# A minibinder on the strand edge of a YbgC/FadM thioesterase

The binder covered an exposed β-strand edge, the helical surface beside it and a largely hydrophobic patch on a YbgC/FadM family acyl-CoA thioesterase from Xanthomonadales. All structures and outcomes here were predicted rather than measured, and real binding may differ.

Target sequence: MNQAPARQDDDLMVRVCYADTDAGGVVYHASYLRYFDQARAEWLAHRGLSQAQARQQLGLVLAVQAVQLRYHRPAGLDARLRLCTRAEPLRPSTLRFHQQAWRDDELLVEGELDLVCVDVALWKSTAWPSTILDRLDPQR

Starting binder sequence: GSSEKLDLEITLDDGTTTVKVKTNGFIDEDLLFDIMEFAMDAYEEKVSDSDLLKFFSSFEVEFPNLAFGTSDVIIKIHN

Predicted starting complex, target first:
């Protein structure tokens, strides 16, 4: 039996709008990348790292090394989705995000996304800030 | 390497669609979104023709000269 995880303060709630859907009224597969990106931004902001701050003050941007998405069920216009995010370290430069899109207790899409922290000027991988690496525990 | 390659893999698994993207480095997320949007549109056109699905166990598509990147993209769709 699938049950949605307990609500967390860093969950992102979205309502599916026209821009997210194809002509048949179903959310585009690629739209979930946008939802998960927004959810990661919220997850990071709760840990003190906005994307604007990362770029402007630290010269850092996030880039993608790998993604695996599993699409279980479609969602339609006006569906209300809860985006859940947790992360684990693979190496100092790379976090694996585990992200899920739920409609109530129904899992719609789940993914693993490997994000690399990148020095913008050099376009080379660099360590994630310690404020993020020290705050990965999903139980806290 | 003279150019980065992106492997995009789409797998059907009993009503579940799995999409995997692997790079030999890393790419900008906006570029990934554009590539994925294009690839999924192409995949859905192929899937709507059921005879093609029976014919192909896998195929490979390259998108040379992507306007937003320098990478060659290889898309593999598995049935």
């Amino acid at each position: 039996m699938n049950q949605a995880p307990a609500r967390q303060d860093d969950d992102l709630m979205v309502r599916v709008c026209y821009a997210d859907t194809d002509a048949g009224g179903v959310v585009y597969h690629a739209s979930y990348l946008r939802y998960f990106d927004q959810a990661r931004a919220e997850w990071l902001a709760h840990r003190g790292l906005s994307q604007a701050q990362a770029r402007q003050q630290l010269g850092l941007v996030l880039a993608v090394q790998a993604v695996q998405l599993r699409y279980h069920r479609p969602a339609g216009l006006d569906a209300r989705l809860r985006l859940c995010t947790r992360a684990e370290p693979l190496r100092p430069s790379t976090l694996r995000f585990h992200q899920q899109a739920w409609r109530d207790d129904e899992l719609l899409v789940e993914g693993e996304l490997d994000l690399v922290c990148v020095d913008v000027a050099l376009w080379k991988s660099t360590a994630w800030p310690s404020t993020i690496l020290d705050r990965l525990d999903p139980q806290r | 390497g003279s150019s980065e390659k992106l492997d995009l893999e789409i797998t059907l698994d009993d009503g579940t669609t799995t999409v995997k993207v692997k790079t030999n480095g890393f790419i900008d997320e906006d570029l990934l979104f554009d590539i994925m949007e294009f690839a999924m549109d192409a995949y859905e056109e192929k899937v709507s023709d059921s005879d093609l699905l029976k014919f192909f166990s896998s195929f490979e598509v390259e998108f040379p000269n992507l306007a937003f990147g320098t990478s060659d993209v290889i898309i593999k769709i598995h049935n």

The binder's second strand, including T17 to T23, paired with target Q65 to Y71 through backbone hydrogen bonds. The following loop crossed the hydrophobic patch, and the binder's first helix lay along target H29 to R40. Each variant was made from the current lead, initially the starting design.

## The paired strand, the loop and the helix

V21E, in the binder's paired strand, ranked lower than the starting design. V21 had shared a backbone hydrogen bond with target V67, and the variant could not be placed reliably. Glutamate offers the same backbone groups, so the cost may have come from its charge or its weaker preference for a β-strand.

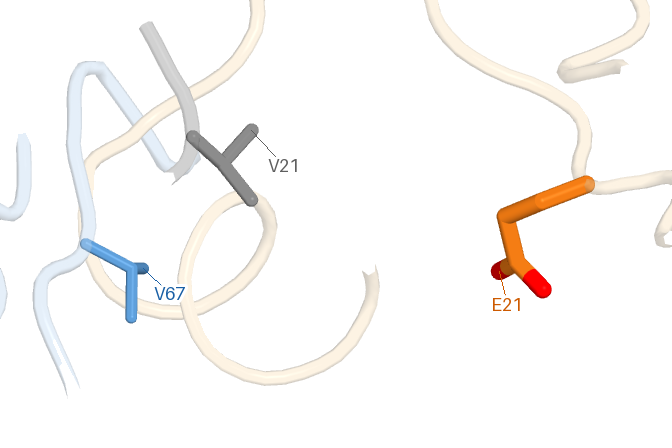
V21E laid onto the earlier design's pose, with the old side chain in gray, the new one in orange and target V67 in blue. In every panel, a dashed line is a polar contact in that particular model; some don't hold up in repeat predictions, and the text doesn't count them.

Predicted affinity fell with G25Y/F26L/E29Q. In the binder's loop, the G25 backbone had bonded to target Q65, while F26 rested against target A63, V116, V118, W123 and K124. Binder E29, early in the helix, had formed a salt bridge with target R40. No dependable complex emerged, and a stiffer loop, a missing ring or the lost charge could each have contributed.

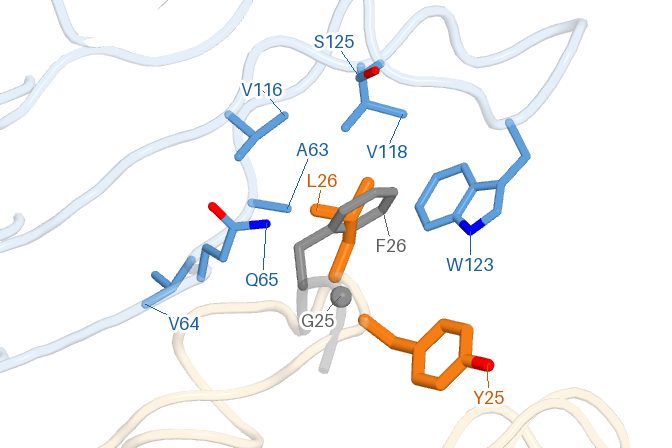
F26L and G25Y among target residues including A63, Q65, V116, V118 and W123.

G15T/E29K/L32I was strongly disfavored by the calculation. Binder G15, in the loop before the paired strand, had only grazed target Y71 and H72, whereas helix residues E29 and L32 both touched target V64. The new arrangement was uncertain. Lysine would plausibly repel target R40, but its effect was not separated from the other substitutions.

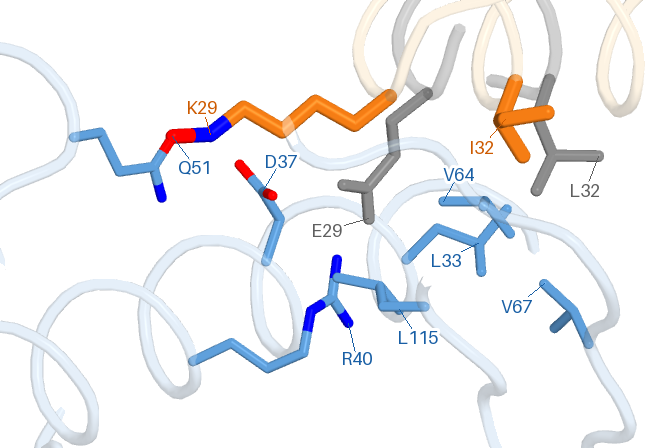
E29K and L32I near target L33, D37, R40 and V64.

The T23N/F33Q/E37N variant ranked far lower. Binder T23 had tied the end of the strand to the backbone of target Q65. On the binder's helix, F33 had leaned on target A30 and R34, and E37 had just reached A30. New contacts could not be assigned, though disturbed strand pairing and lost nonpolar surface were both possible causes.

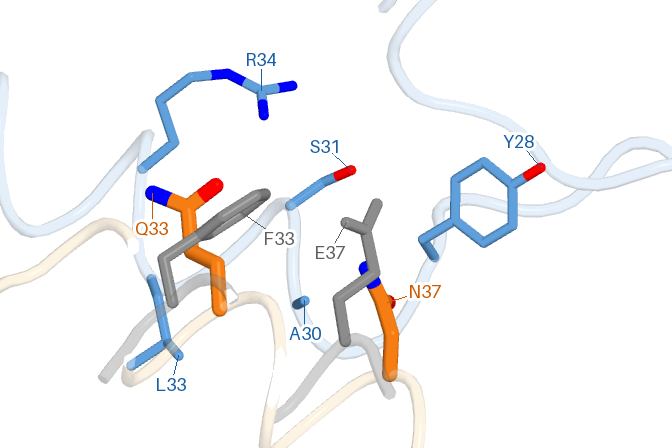
F33Q and E37N facing target Y28, A30, S31, L33 and R34.

With F26Y/E29Q/F33L, predicted affinity fell. The substitutions added a hydroxyl to the ring on the hydrophobic patch, neutralized the partner of target R40 and shrank the side chain over target A30 and R34. The binder's position was left in doubt. E29Q had now appeared in two disfavored variants, but never alone.

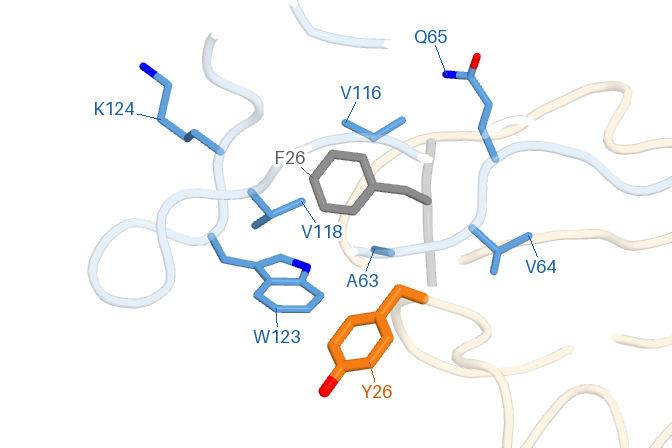
F26Y laid onto the earlier design's pose, beside target A63, V116, V118, W123 and K124.

The calculation disfavored T17W/I27V/M40N. Binder T17 had paired with the backbone of target Y71 and also nestled against that residue. In the binder's loop, I27 had bonded to the backbone of target V64, and in its helix M40 had met target H29. Without a trustworthy complex, crowding by tryptophan and poorer packing by asparagine remained conjectures.

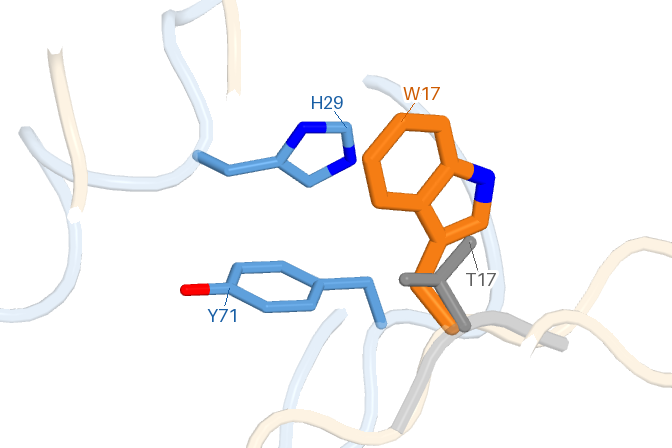
T17W next to target H29 and Y71.

I27Y, alone in the loop, ranked lower. The hydrogen bond from I27 to target V64 used only backbone atoms, and the variant gave no reliable contacts for comparison. The larger ring may have disturbed the loop shape that presented this bond.

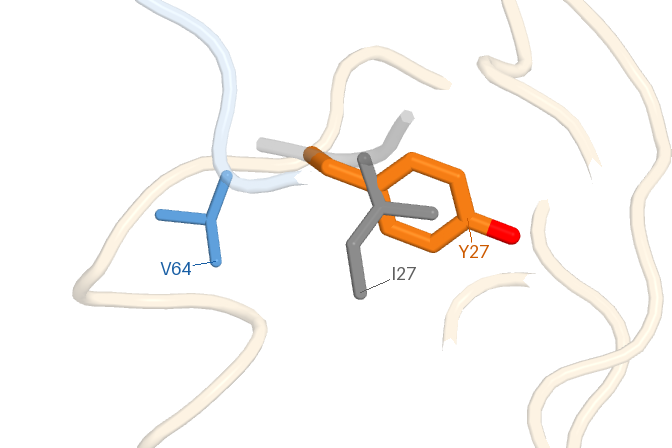
I27Y alongside target V64.

## The helix face over target H29, A30 and L33

Predicted affinity fell sharply with M36R. Binder M36 had reached from the middle of the helix onto target A30 and L33, and the arginine variant found no convincing placement. Methionine is flexible and nonpolar, whereas arginine would probably have had to shed water from its charged group to occupy the same space.

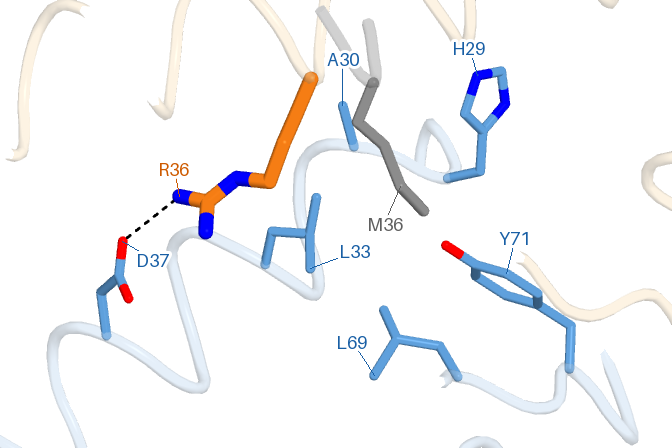
M36R surrounded by target H29, A30, L33, D37, L69 and Y71.

One helical turn along, M40S was disfavored. Binder M40 had lain against target H29. The variant's geometry was unresolved, but serine was likely too short to reach the histidine ring, a reading also consistent with the earlier variant containing M40N.

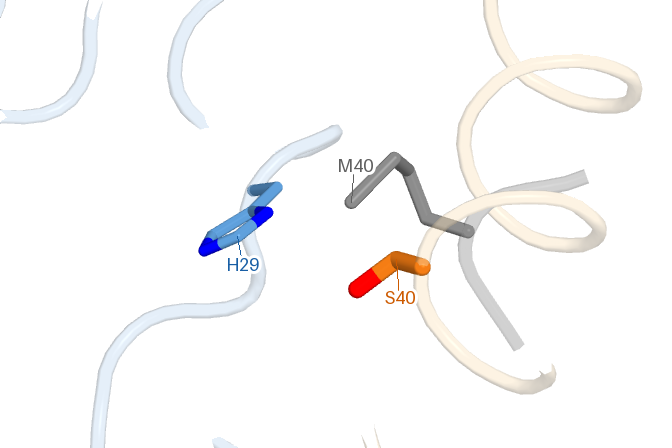
M40S opposite target H29.

## The scaffold and the strand pairing

S71T, in the binder's fifth strand, ranked higher and became the current lead. Neither serine nor threonine kept a steady contact with the target, although binder M36 gained packing against target H29. Threonine suits β-strands and may have steadied the fold, but no direct contact explained the gain. All subsequent variants carried T71.

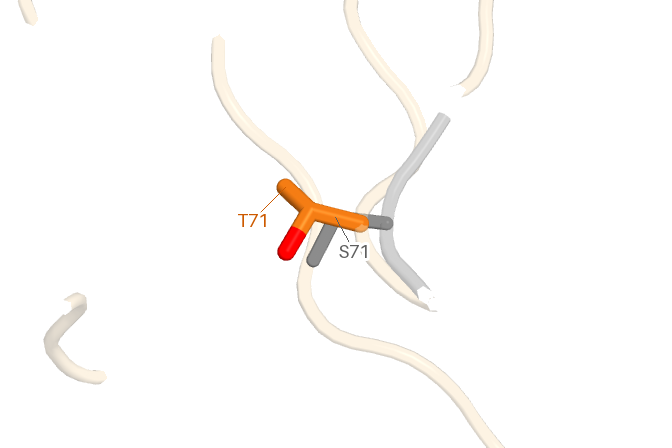
S71T, with no target residue close enough to be drawn.

Against this lead, V19I/K22L/F33W ranked far lower. In the binder's strand, I19 kept the backbone bond to target L69 and the packing with Y71, while L22 brushed target A66 as well as Q65. On the helix, W33 added target S31 to A30 and R34. However, binder V21 lost its packing with target V67, and binder M36 lost target H29 and Y71. Added bulk may have eased these neighboring surfaces apart.

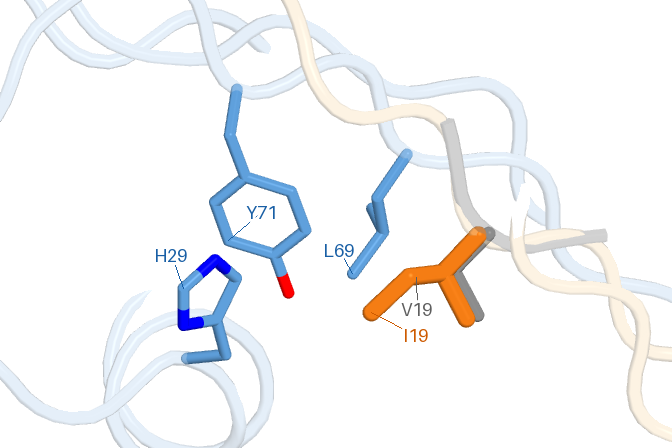
V19I with target H29, L69 and Y71.

## The helix from target R40 to H29

E29D was strongly disfavored by the calculation. Binder E29 had bridged to target R40 while touching V64 and the like-charged D37. The variant could not be positioned with confidence. Aspartate keeps the charge but is one methylene shorter, which suggested that reach mattered for meeting the arginine beside a competing acid.

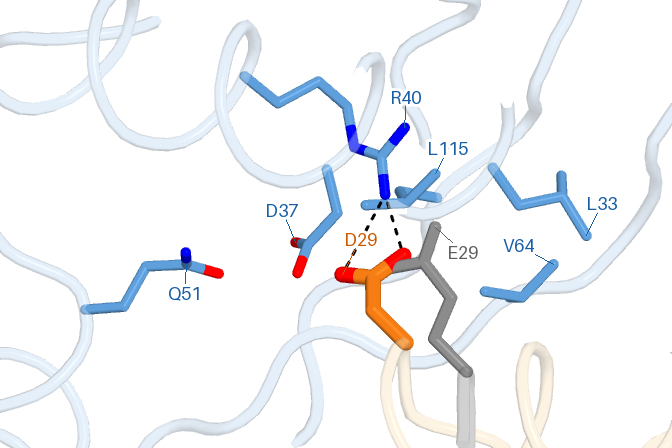
E29D near target L33, D37, R40 and V64.

With F33E, predicted affinity fell. Binder F33 had covered target A30 and R34, whereas E33 only rested against R34, without a salt bridge. Binder M36 also lost its packing with target H29 and Y71. In this setting, the glutamate apparently gave up nonpolar contact without gaining a charge pair in return.

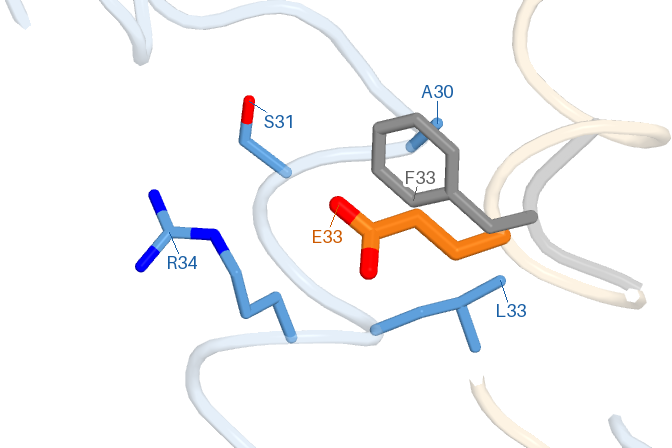
F33E beside target A30, S31, L33 and R34.

The helix substitution F38K ranked lower. Neither side chain contacted the target consistently, yet the binder shifted. Its F26 gained target V61, its F56 met target H29, and its E37 made a backbone hydrogen bond to target Y28. Meanwhile binder T17 and V19 lost their backbone bonds to target Y71 and L69, and T17 lost its packing too. F38 may have supported the fold that aligned helix and strand.

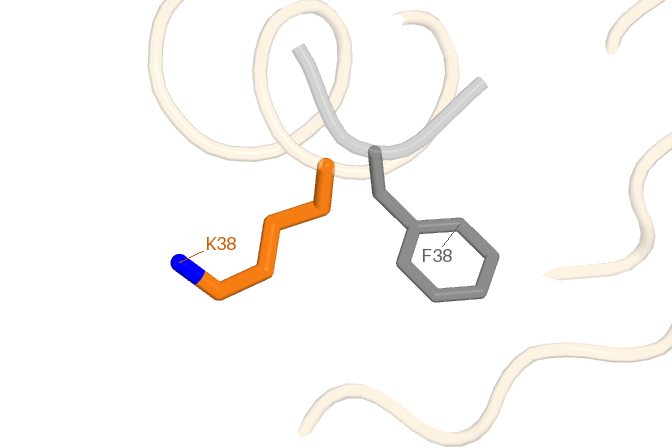
F38K, with no target residue near enough to appear.

Predicted affinity fell steeply with M40W. Methionine had fitted against target H29, but the tryptophan variant yielded no credible complex. Its rigid double ring may have been too large for the site, just as serine had seemed too small.

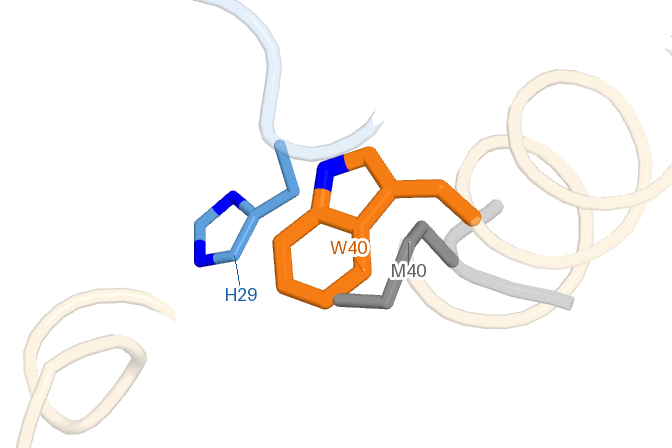
M40W facing target H29.

## The loop and the adjoining helix face

F26Q ranked far lower than the current lead. The binder's phenylalanine had occupied the patch around target V116, V118 and W123, and with glutamine the binding arrangement became unclear. A polar amide would be a poor match for those side chains, and this single substitution pointed to F26 as a hydrophobic anchor.

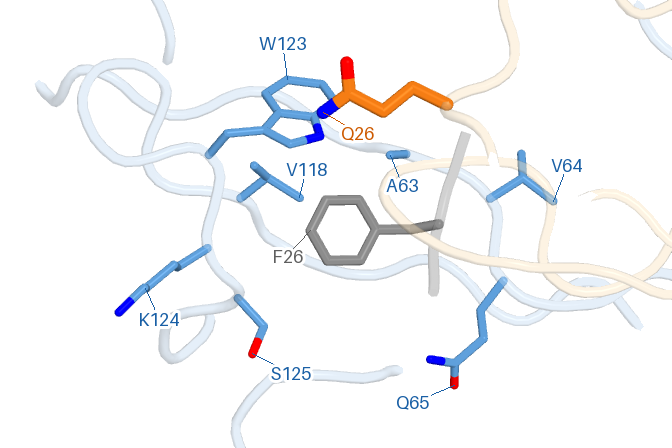
F26Q laid onto the earlier design's pose, near target A63, V118, W123 and K124.

The calculation strongly disfavored G25K/I27F/M36T. Binder G25 and I27 had made the loop's backbone bonds to target Q65 and V64. In the current lead, M36 spanned target H29, A30, L33, L69 and Y71. No reliable contacts were available for the variant. Threonine probably could not cover that span, although the loop substitutions may have contributed as much.

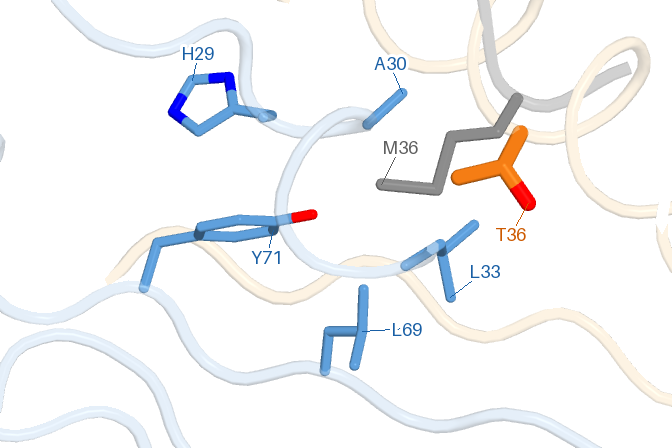
M36T among target H29, A30, L33, L69 and Y71.

With F33E/E37Q/M40F, all on the helix, predicted affinity rose sharply, and the variant became the current lead. Binder E33 kept the contact that phenylalanine had made with target A30 and formed a salt bridge with R34. Binder Q37 settled against target Y28, whereas E37 had only skimmed A30, and binder F40 took over the packing with target H29.

Some packing was lost: binder E29 with target D37, binder L32 with target V64, and binder M36 with target Y71. Because F33E alone had ranked lower, Q37, F40 or both probably seated the helix so that the glutamate could pair with the arginine. Their separate contributions were not tested.

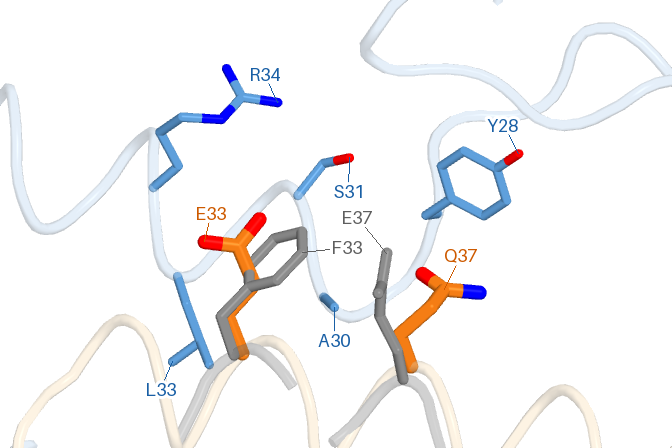
F33E and E37Q facing target Y28, A30, S31, L33 and R34.

## The whole interface

The best design overall carried F33E/E37Q/M40F/S71T. It ranked far higher than the start, and its interface was predicted with confidence.

Final binder sequence: GSSEKLDLEITLDDGTTTVKVKTNGFIDEDLLEDIMQFAFDAYEEKVSDSDLLKFFSSFEVEFPNLAFGTTDVIIKIHN

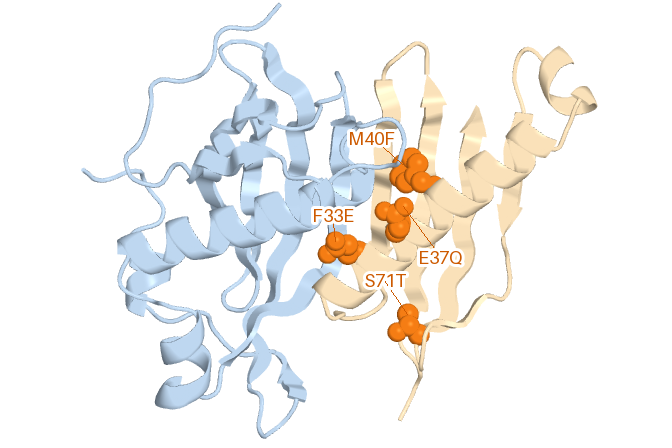
The whole final complex, with the target in pale blue, the binder in pale orange and the side chains that differ from the start as orange spheres.

The predictions favored a binder that extended the target's sheet, with β-branched T17, V19, V21 and T23 pairing with target Y71, L69, V67 and Q65. In the binder's loop, they favored keeping G25 and I27 for backbone bonding and phenylalanine at 26 for the hydrophobic patch.

On the binder's helix, the preferred residues were a glutamate at 29, long enough to reach target R40, and a flexible, nonpolar methionine at 36. E33, Q37 and F40 were favored as a set, offering an acid to target R34, a neutral amide to Y28 and a single aromatic ring to H29. Away from the target, the calculation preferred threonine to serine at binder position 71 and phenylalanine to lysine at 38.

Taken singly, the binder changes that the predictions argued against were an acid at 21, a polar amide at 26, tyrosine at 27, a shortened acid at 29, arginine at 36, a very small or very large side chain at 40, and glutamate at 33 without the accompanying helix substitutions.